# A nanobody against UPF0200 protein DRJ47_03850

The surface this nanobody covers runs across a beta strand, the neighboring helices and nearby loops, mixing hydrophobic side chains with charged ones. It belongs to UPF0200 protein DRJ47_03850 from Thermoprotei. All structures and binding effects here are computed, and none is an experimental finding.

Target sequence: MKRCLLVVLVGLPGAGKSIIGEVAQERGYVRVTMGDVIREELSRRGLDLTRENMLRLARELRKTFGNDIVARLTVKKIEKMFSMISDNVLKLLIDGVRSPREYEYFKNFASKAPSAKTIILAVHASPKTRFKRLVERGRVDDPHTWEEFCERDKEELGFGIGEVIALADYMIINERKSIEDLKREANELFELIEGEYFEDTG

Starting nanobody: EVQLVESGGGLVQPGGSLRLSCAASGYTRGIFATGWYRQAPGKGREFVAAIIRGGKTDYADSVKGRFTISRDNSKNTVYLQMNSLRAEDTAVYYCAASGNIFIYWDYWGQGTQVTVSS

Folding the sequences together gives this model.
């Protein structure tokens, strides 16, 4: 059977997960984005892919089917794709886990699969730094004031992401670093994670 | 980032054949799926074929048995062999790629014109 390495990437908005995601993609990780479960369902319903619709649908699904519904649907997608590939090794970057319950679902999935392992990789930066980055990025749905930023952080923390970050196996501190230094550090960390995984399962 | 460049389009008579190529560059090792779409004038973009990592393929009903998608990993290139071409196959053909298991096409080429005309 194939070996599967699941790296669960967590961090509050503005921490710099996208840069880490790029490094992972260059190393051959396939992305698994939990938000895309919501986009897939919106498309099925013929609804526009707006932030408002995504938030509303996510809230409705969790209210109707439980807080772990998005994780359950994501794991079902992974299982389907895993059965369809012939690669001996599948490396997945899981983005969008925001609660301990969601993480446990991926962990439990991995515990049932031969030669599968789950790692939490957290990316952190101070609130002041994250706010500055989000303002400079300036997307329509990003906070533009400190008050909006704090409200968004409170919402994310309310999902339980703080516990997932605190229990991470590895953490990258993205503070006072160049993009080049961050990418180098991330590459070294992925090399470490992959080396340990292949040693343990090989 | 992934960049996709299509080639192989052109003018062909009904019943003829063409082979389209989609060469990928950049962060190509993370590509999970590559596919072809086409768009005829005045129409929406239509799925043609896709191939995922590991070789599984999917085709639109309108092209099954006539078109074959394949992948050469050593060249980071996906091919669409189009046989028994018909006038209704006339379109701009676009290559697309996804680095996500939810196949949302994150990357698109600029397209190559295929014209089937006597």

Residues are numbered sequentially along each chain, without an antibody numbering scheme. Every mutation is in the binder, and each round is compared with the baseline, the best design up to that point.

## CDR loops at the rim of the site

What does K56H+G99S do to the interaction with the target? It is predicted to tighten it, and the pair enters the baseline. In CDR2, histidine lies against the target's M84, as lysine did. In CDR3, serine keeps glycine's backbone hydrogen bond to the target's R31. The contacts hardly explain the gain. Serine may steady the loop, but neither mutation can be credited alone.

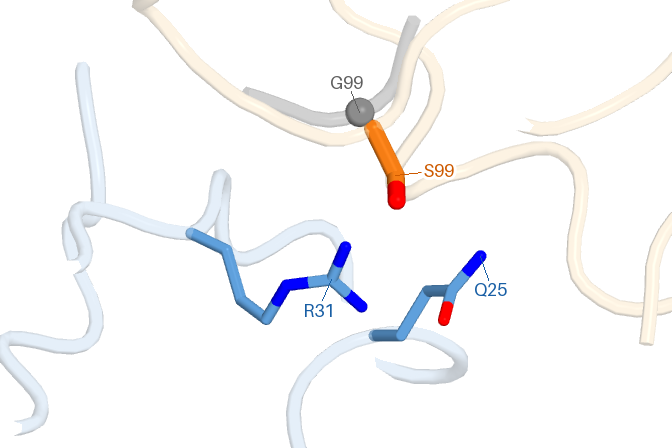
G99S beside the target's Q25 and R31, with the old side chain gray, the new one orange and target residues blue. In every panel, a dashed line is a polar contact in that particular model; only those that persist from model to model count as bonds in the text.

If R29H goes into the binder, is the complex more or less stable? Less stable, the model says. This CDR1 arginine rests against the target's E26 and R27, whereas histidine only brushes that edge. The binder's I101 also loses its backbone hydrogen bond to the target's R31. Arginine's reach and positive charge probably suit the acidic E26 better.

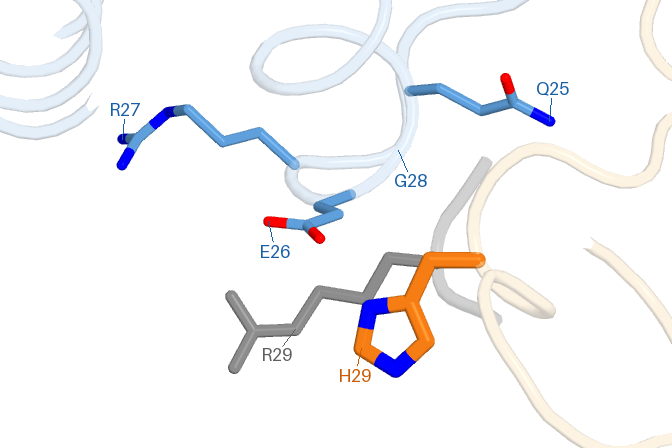
R29H with the target's Q25, E26, R27 and G28.

Is F32L+Y104W bad news for binding? Yes, very bad in the prediction, which cannot place the binder reliably. In the baseline, CDR1's F32 covers the target's V30 and M81, while CDR3's Y104 hydrogen-bonds to the backbone of the target's D36 and E40. Leucine offers less surface and tryptophan lacks the hydroxyl, so either could be responsible.

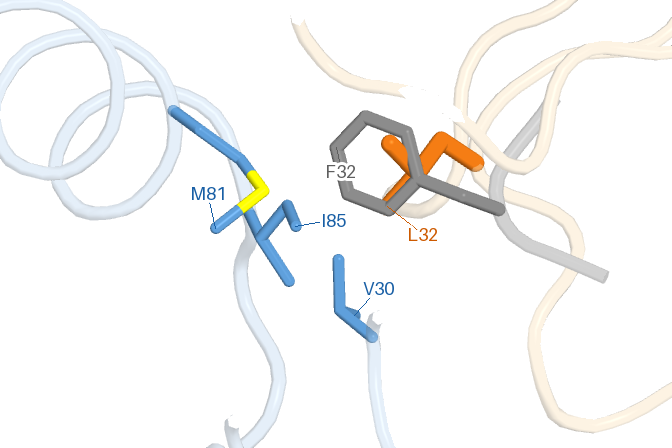
F32L near the target's V30, M81 and I85.

What does G54E do to the interaction? It loosens it in the model. The CDR2 glycine makes a backbone hydrogen bond to the target's S86. Glutamate instead touches the target's I85 and hydrogen-bonds to N88, while the binder's G30 and S99 lose their backbone bonds to the target. Making room for a side chain here may shift the other loops.

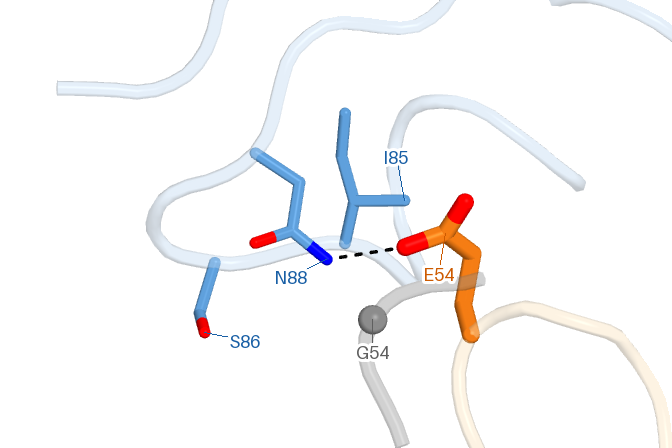
G54E with the target's I85, S86 and N88.

With H56S, is the complex more or less stable? It is predicted to be less stable. The CDR2 histidine lies against the target's M84, which serine scarcely reaches. That methionine seems to favor a partner large enough to cover it.

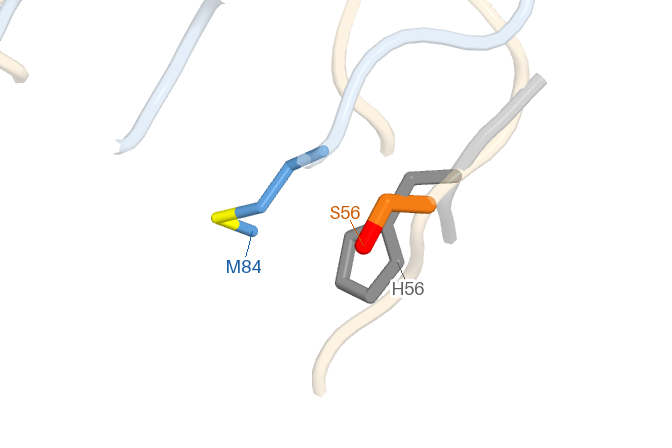
H56S beside the target's M84.

## CDR3 along the strand and the D36 helix

May I ask whether N100S is bad news for binding? The prediction is neither good nor bad, so the baseline stays. Serine preserves this CDR3 asparagine's hydrogen bond to the target's D36. Nearby, the binder's I101 loses its backbone bond to the target's R31, while its I103 gains one to the target's E40. A smaller hydrogen-bond donor apparently serves about as well.

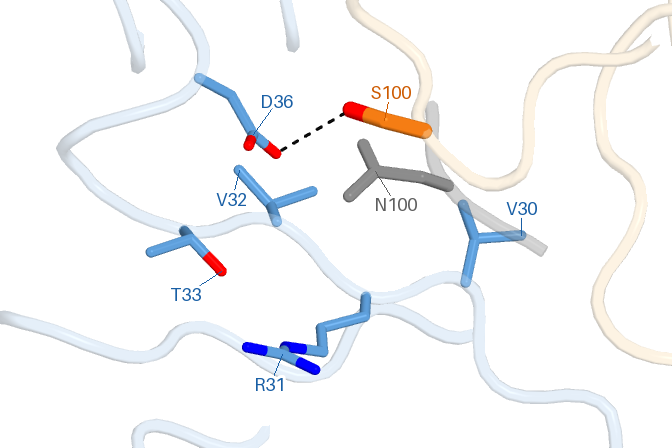
N100S with the target's R31, T33 and D36.

What does F32S+S99N do to the interaction? The model loosens it greatly and finds no convincing arrangement of the complex. Serine removes the CDR1 ring that covered the target's V30 and M81. Asparagine adds bulk where CDR3's backbone bonds to the target's R31. Lost hydrophobic cover and crowding are both plausible causes.

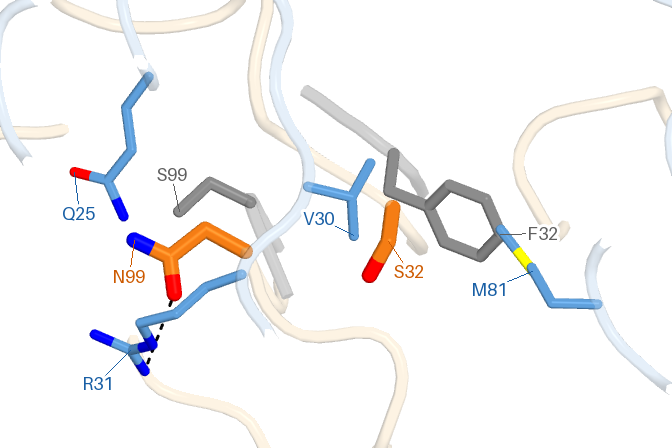
F32S+S99N with the target's Q25, V30, R31 and M81.

If Y104R goes in, is the complex more or less stable? More stable, by prediction, and R104 joins the baseline. The CDR3 tyrosine lay against the target's D36 and R39 and hydrogen-bonded to that helix's backbone. Arginine forms a salt bridge with D36, which probably outweighs bringing a positive charge near R39. The binder's R53 also gains a salt bridge to the target's D87.

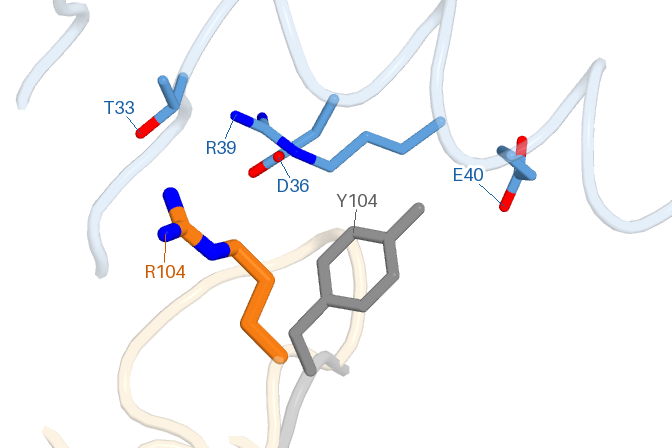
Y104R with the target's D36, R39 and E40.

Is N100P+F102I bad news for binding? Yes, the predicted loss is severe, and the binder's placement becomes uncertain. In CDR3, N100 hydrogen-bonds to the target's T33 and D36, and F102 nestles among the target's V32, D36, V37, T74 and K77. Proline cannot donate a hydrogen bond and constrains the backbone, while isoleucine may underfill the ring's space. Their effects cannot be separated.

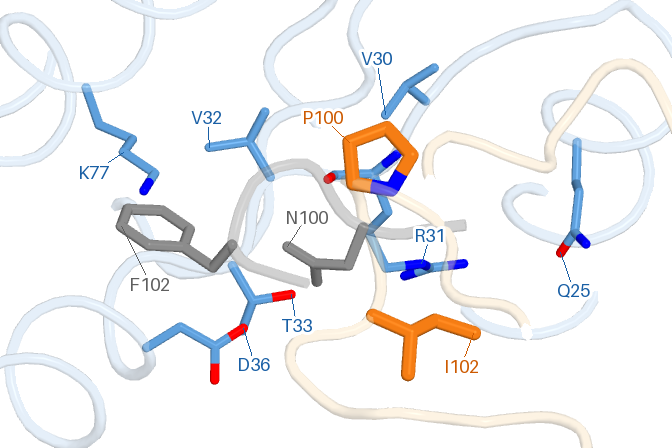
N100P+F102I laid onto the earlier design's pose, with the target's R31, V32, T33, D36 and K77.

What does F32L+R104K do to the interaction? It is expected to loosen it. In CDR3, lysine keeps the salt bridge to the target's D36. In CDR1, leucine still meets the target's V30 and M81 but misses I85, which phenylalanine reaches in this baseline. That points toward the lost ring, although lysine may also be a poorer partner than arginine.

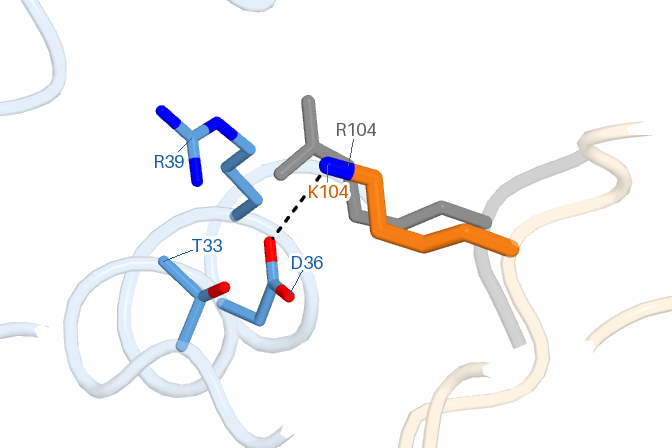
R104K with the target's T33, D36 and R39.

## CDR1 and the edge around Q25

With R29V+G30L, is the complex more or less stable? Far less stable in the model, with no dependable binding position. Both original CDR1 residues only graze the target near Q25 and G28, so lost contacts explain little. Leucine may be too bulky for glycine's place, or branched valine may disturb the loop.

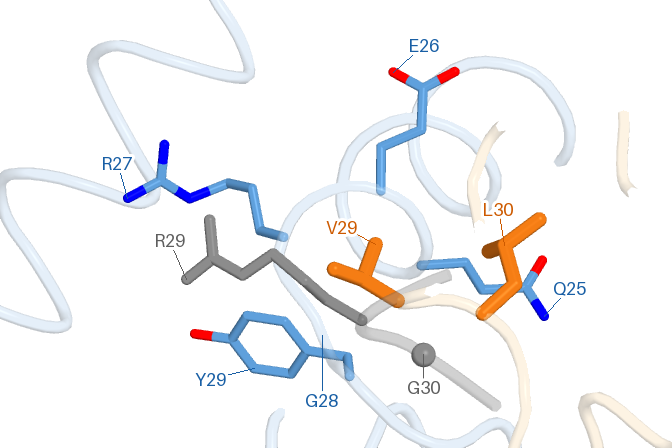
R29V+G30L along the target's Q25 to Y29.

Is Y27T+N100R bad news for binding? No, it is predicted to make little difference, and the baseline stays. In CDR1, threonine replaces tyrosine's packing against the target's Q25 with a hydrogen bond and still touches E26. In CDR3, arginine keeps asparagine's bond to the target's T33 and forms a salt bridge with D36, but approaches the positive R31. The binder's R104 also stops packing against D36, so gains and costs may cancel.

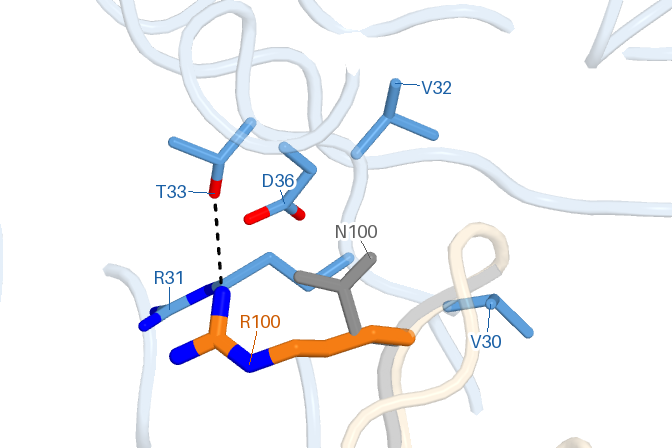
N100R with the target's R31, T33 and D36.

What does F32I+R53Y do to the interaction? It loosens it sharply in the prediction. CDR1's isoleucine retains the target's V30 but loses phenylalanine's contacts with M81 and I85. CDR2's tyrosine gives up arginine's salt bridge to the target's D87 and only skims M84 and I85. Both losses probably matter, in unknown proportion.

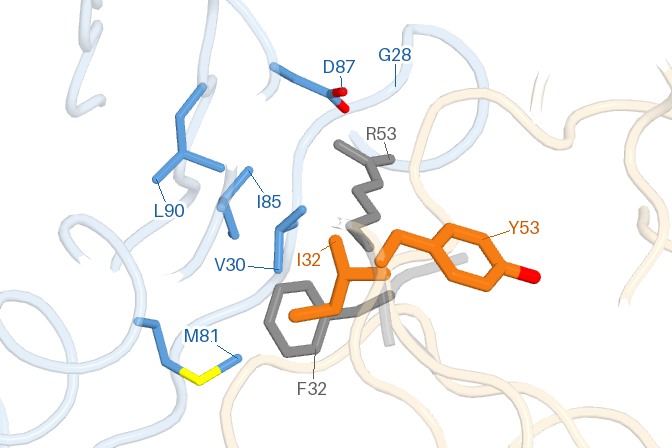
F32I+R53Y with the target's V30, M81, I85 and D87.

If R29W+Y107L goes in, is the complex more or less stable? The model finds it less stable. CDR1's tryptophan settles against the target's G28, where arginine made only light contact. CDR3's leucine loses tyrosine's hydrogen bond to the target's Q25 and makes no lasting contact. The binder's S99 picks up a bond to Q25, but the new contacts apparently fail to compensate.

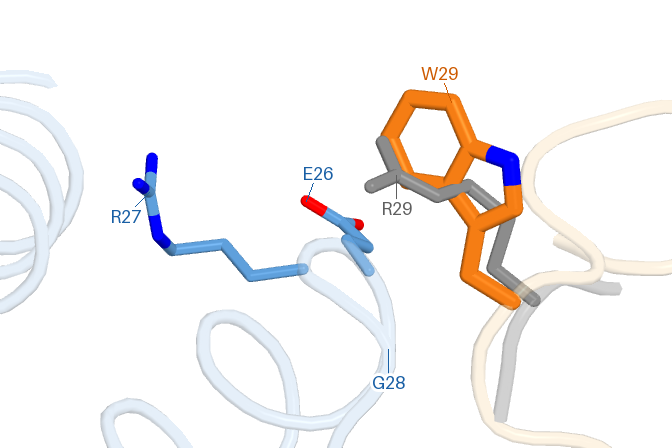
R29W beside the target's E26, R27 and G28.

Would you call G30A+D106E bad news for binding? It is predicted to be good news, and both mutations enter the baseline. CDR1's alanine fits against the target's Q25 and G28, which glycine only grazed. CDR3's position 106 has no persistent target contact with either side chain. The binder's I52 and I101 also gain contacts with the target's M84 and I78, respectively. A methyl group filling a small gap is the likelier explanation, though glutamate could help indirectly.

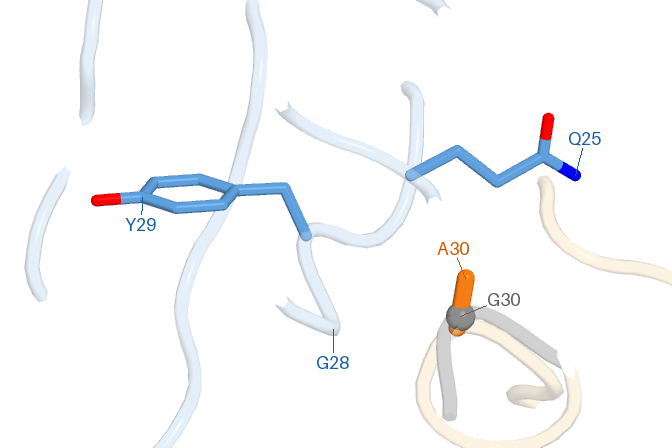
G30A with the target's Q25, G28 and Y29.

## CDR2 and the hydrophobic tip of CDR3

What does G54I+F102Q do to the interaction? The prediction loosens it greatly. CDR2's isoleucine touches the target's M84 and I85 but forfeits glycine's backbone bonds to S86 and D87, much as glutamate lost the S86 bond. CDR3's glutamine keeps the target's D36 and K77 but loses the ring's contacts with V37, E40 and T74. Either change could be costly.

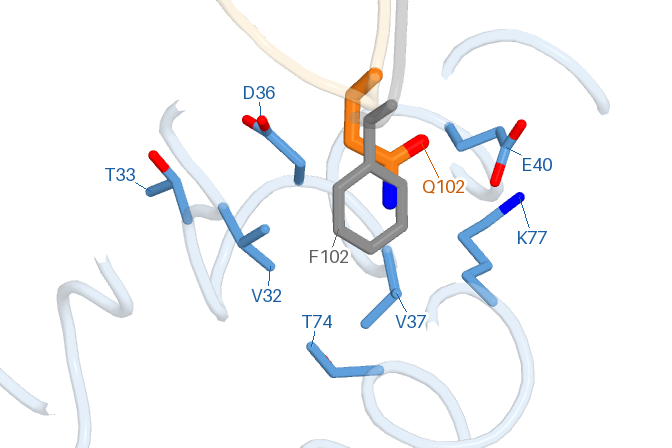
F102Q with the target's D36, V37, E40, T74 and K77.

With I52Q+I101L, is the complex more or less stable? Less stable, as modelled. CDR2's glutamine loses isoleucine's contact with the target's M84. CDR3's leucine keeps the backbone bond to the target's R31 and most of the hydrophobic contacts, but trades the target's L92 for K77. The binder's N100 also loses its bond to the target's D36. Poorer hydrophobic fit at either position could explain the result.

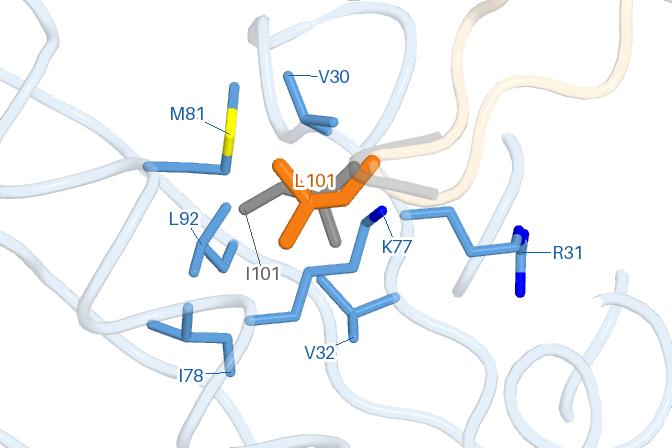
I101L with the target's R31, V32, K77, I78, M81 and L92.

Is I52K+F102E bad news for binding? Yes, the predicted damage is large, and the model cannot settle on a complex. Lysine puts a charge where CDR2 met the target's M84. Glutamate replaces the CDR3 ring beside the target's acidic D36 and E40. Repulsion and lost hydrophobic contact probably outweigh any attraction to the target's K77.

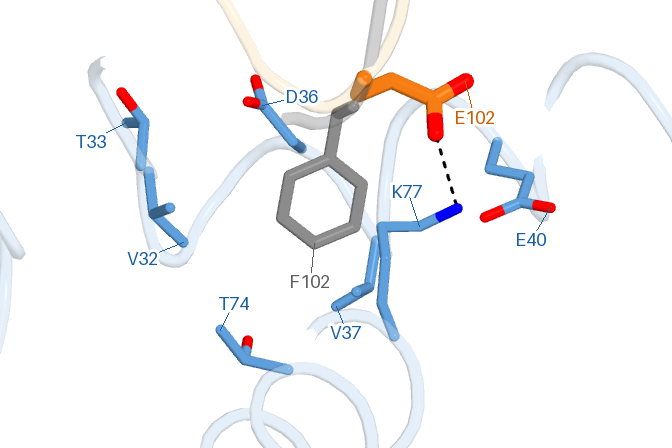
F102E with the target's D36, V37, E40, T74 and K77.

## The assembled interface

The best design carries G30A, K56H, G99S, Y104R and D106E. It is predicted to bind far better than the start, and the model is confident in its interface.

Final nanobody: EVQLVESGGGLVQPGGSLRLSCAASGYTRAIFATGWYRQAPGKGREFVAAIIRGGHTDYADSVKGRFTISRDNSKNTVYLQMNSLRAEDTAVYYCAASSNIFIRWEYWGQGTQVTVSS

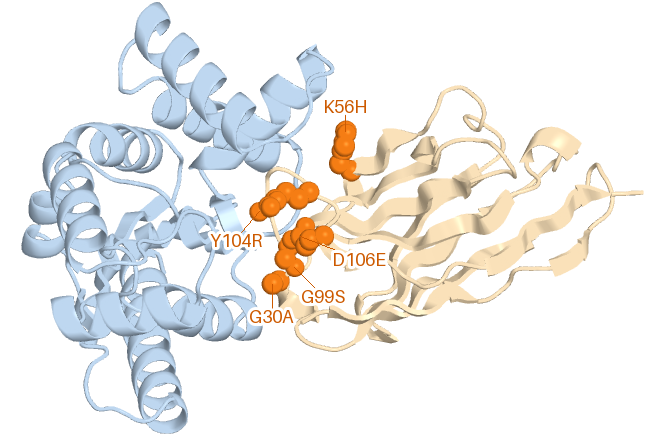
The whole final complex, with the target pale blue, the binder pale orange and side chains that differ from the start as orange spheres.

## What this target wants from a binder

The predictions favor a CDR3 that pairs with the target's R31 backbone through S99 and I101, with hydrophobic side chains around that pairing. The binder's I101 meets the target's V32, I78, M81 and L92, its F102 sits between the helices bearing V37 and K77, and its F32 covers V30, M81 and I85. Every design that replaces either phenylalanine fares worse, although each also carries another mutation.

Around this core, the predictions favor arginine at binder position 104 for the target's D36, and a hydrogen-bond donor at 100, where several sizes appear tolerated. They support keeping the binder's R53 opposite the target's D87, I52 and H56 over the target's M84, and R29 and Y107 at the edge formed by the target's Q25 and E26. Small residues seem to suit the close approaches: alanine at 30, serine at 99 and glycine at 54.

The predictions argue against bulk at those close approaches, proline at 100, shrinking the side chain at 56, and polar or charged replacements at 32, 52 and 102. Much of that caution comes from paired mutations, so it applies most firmly to the combinations tried.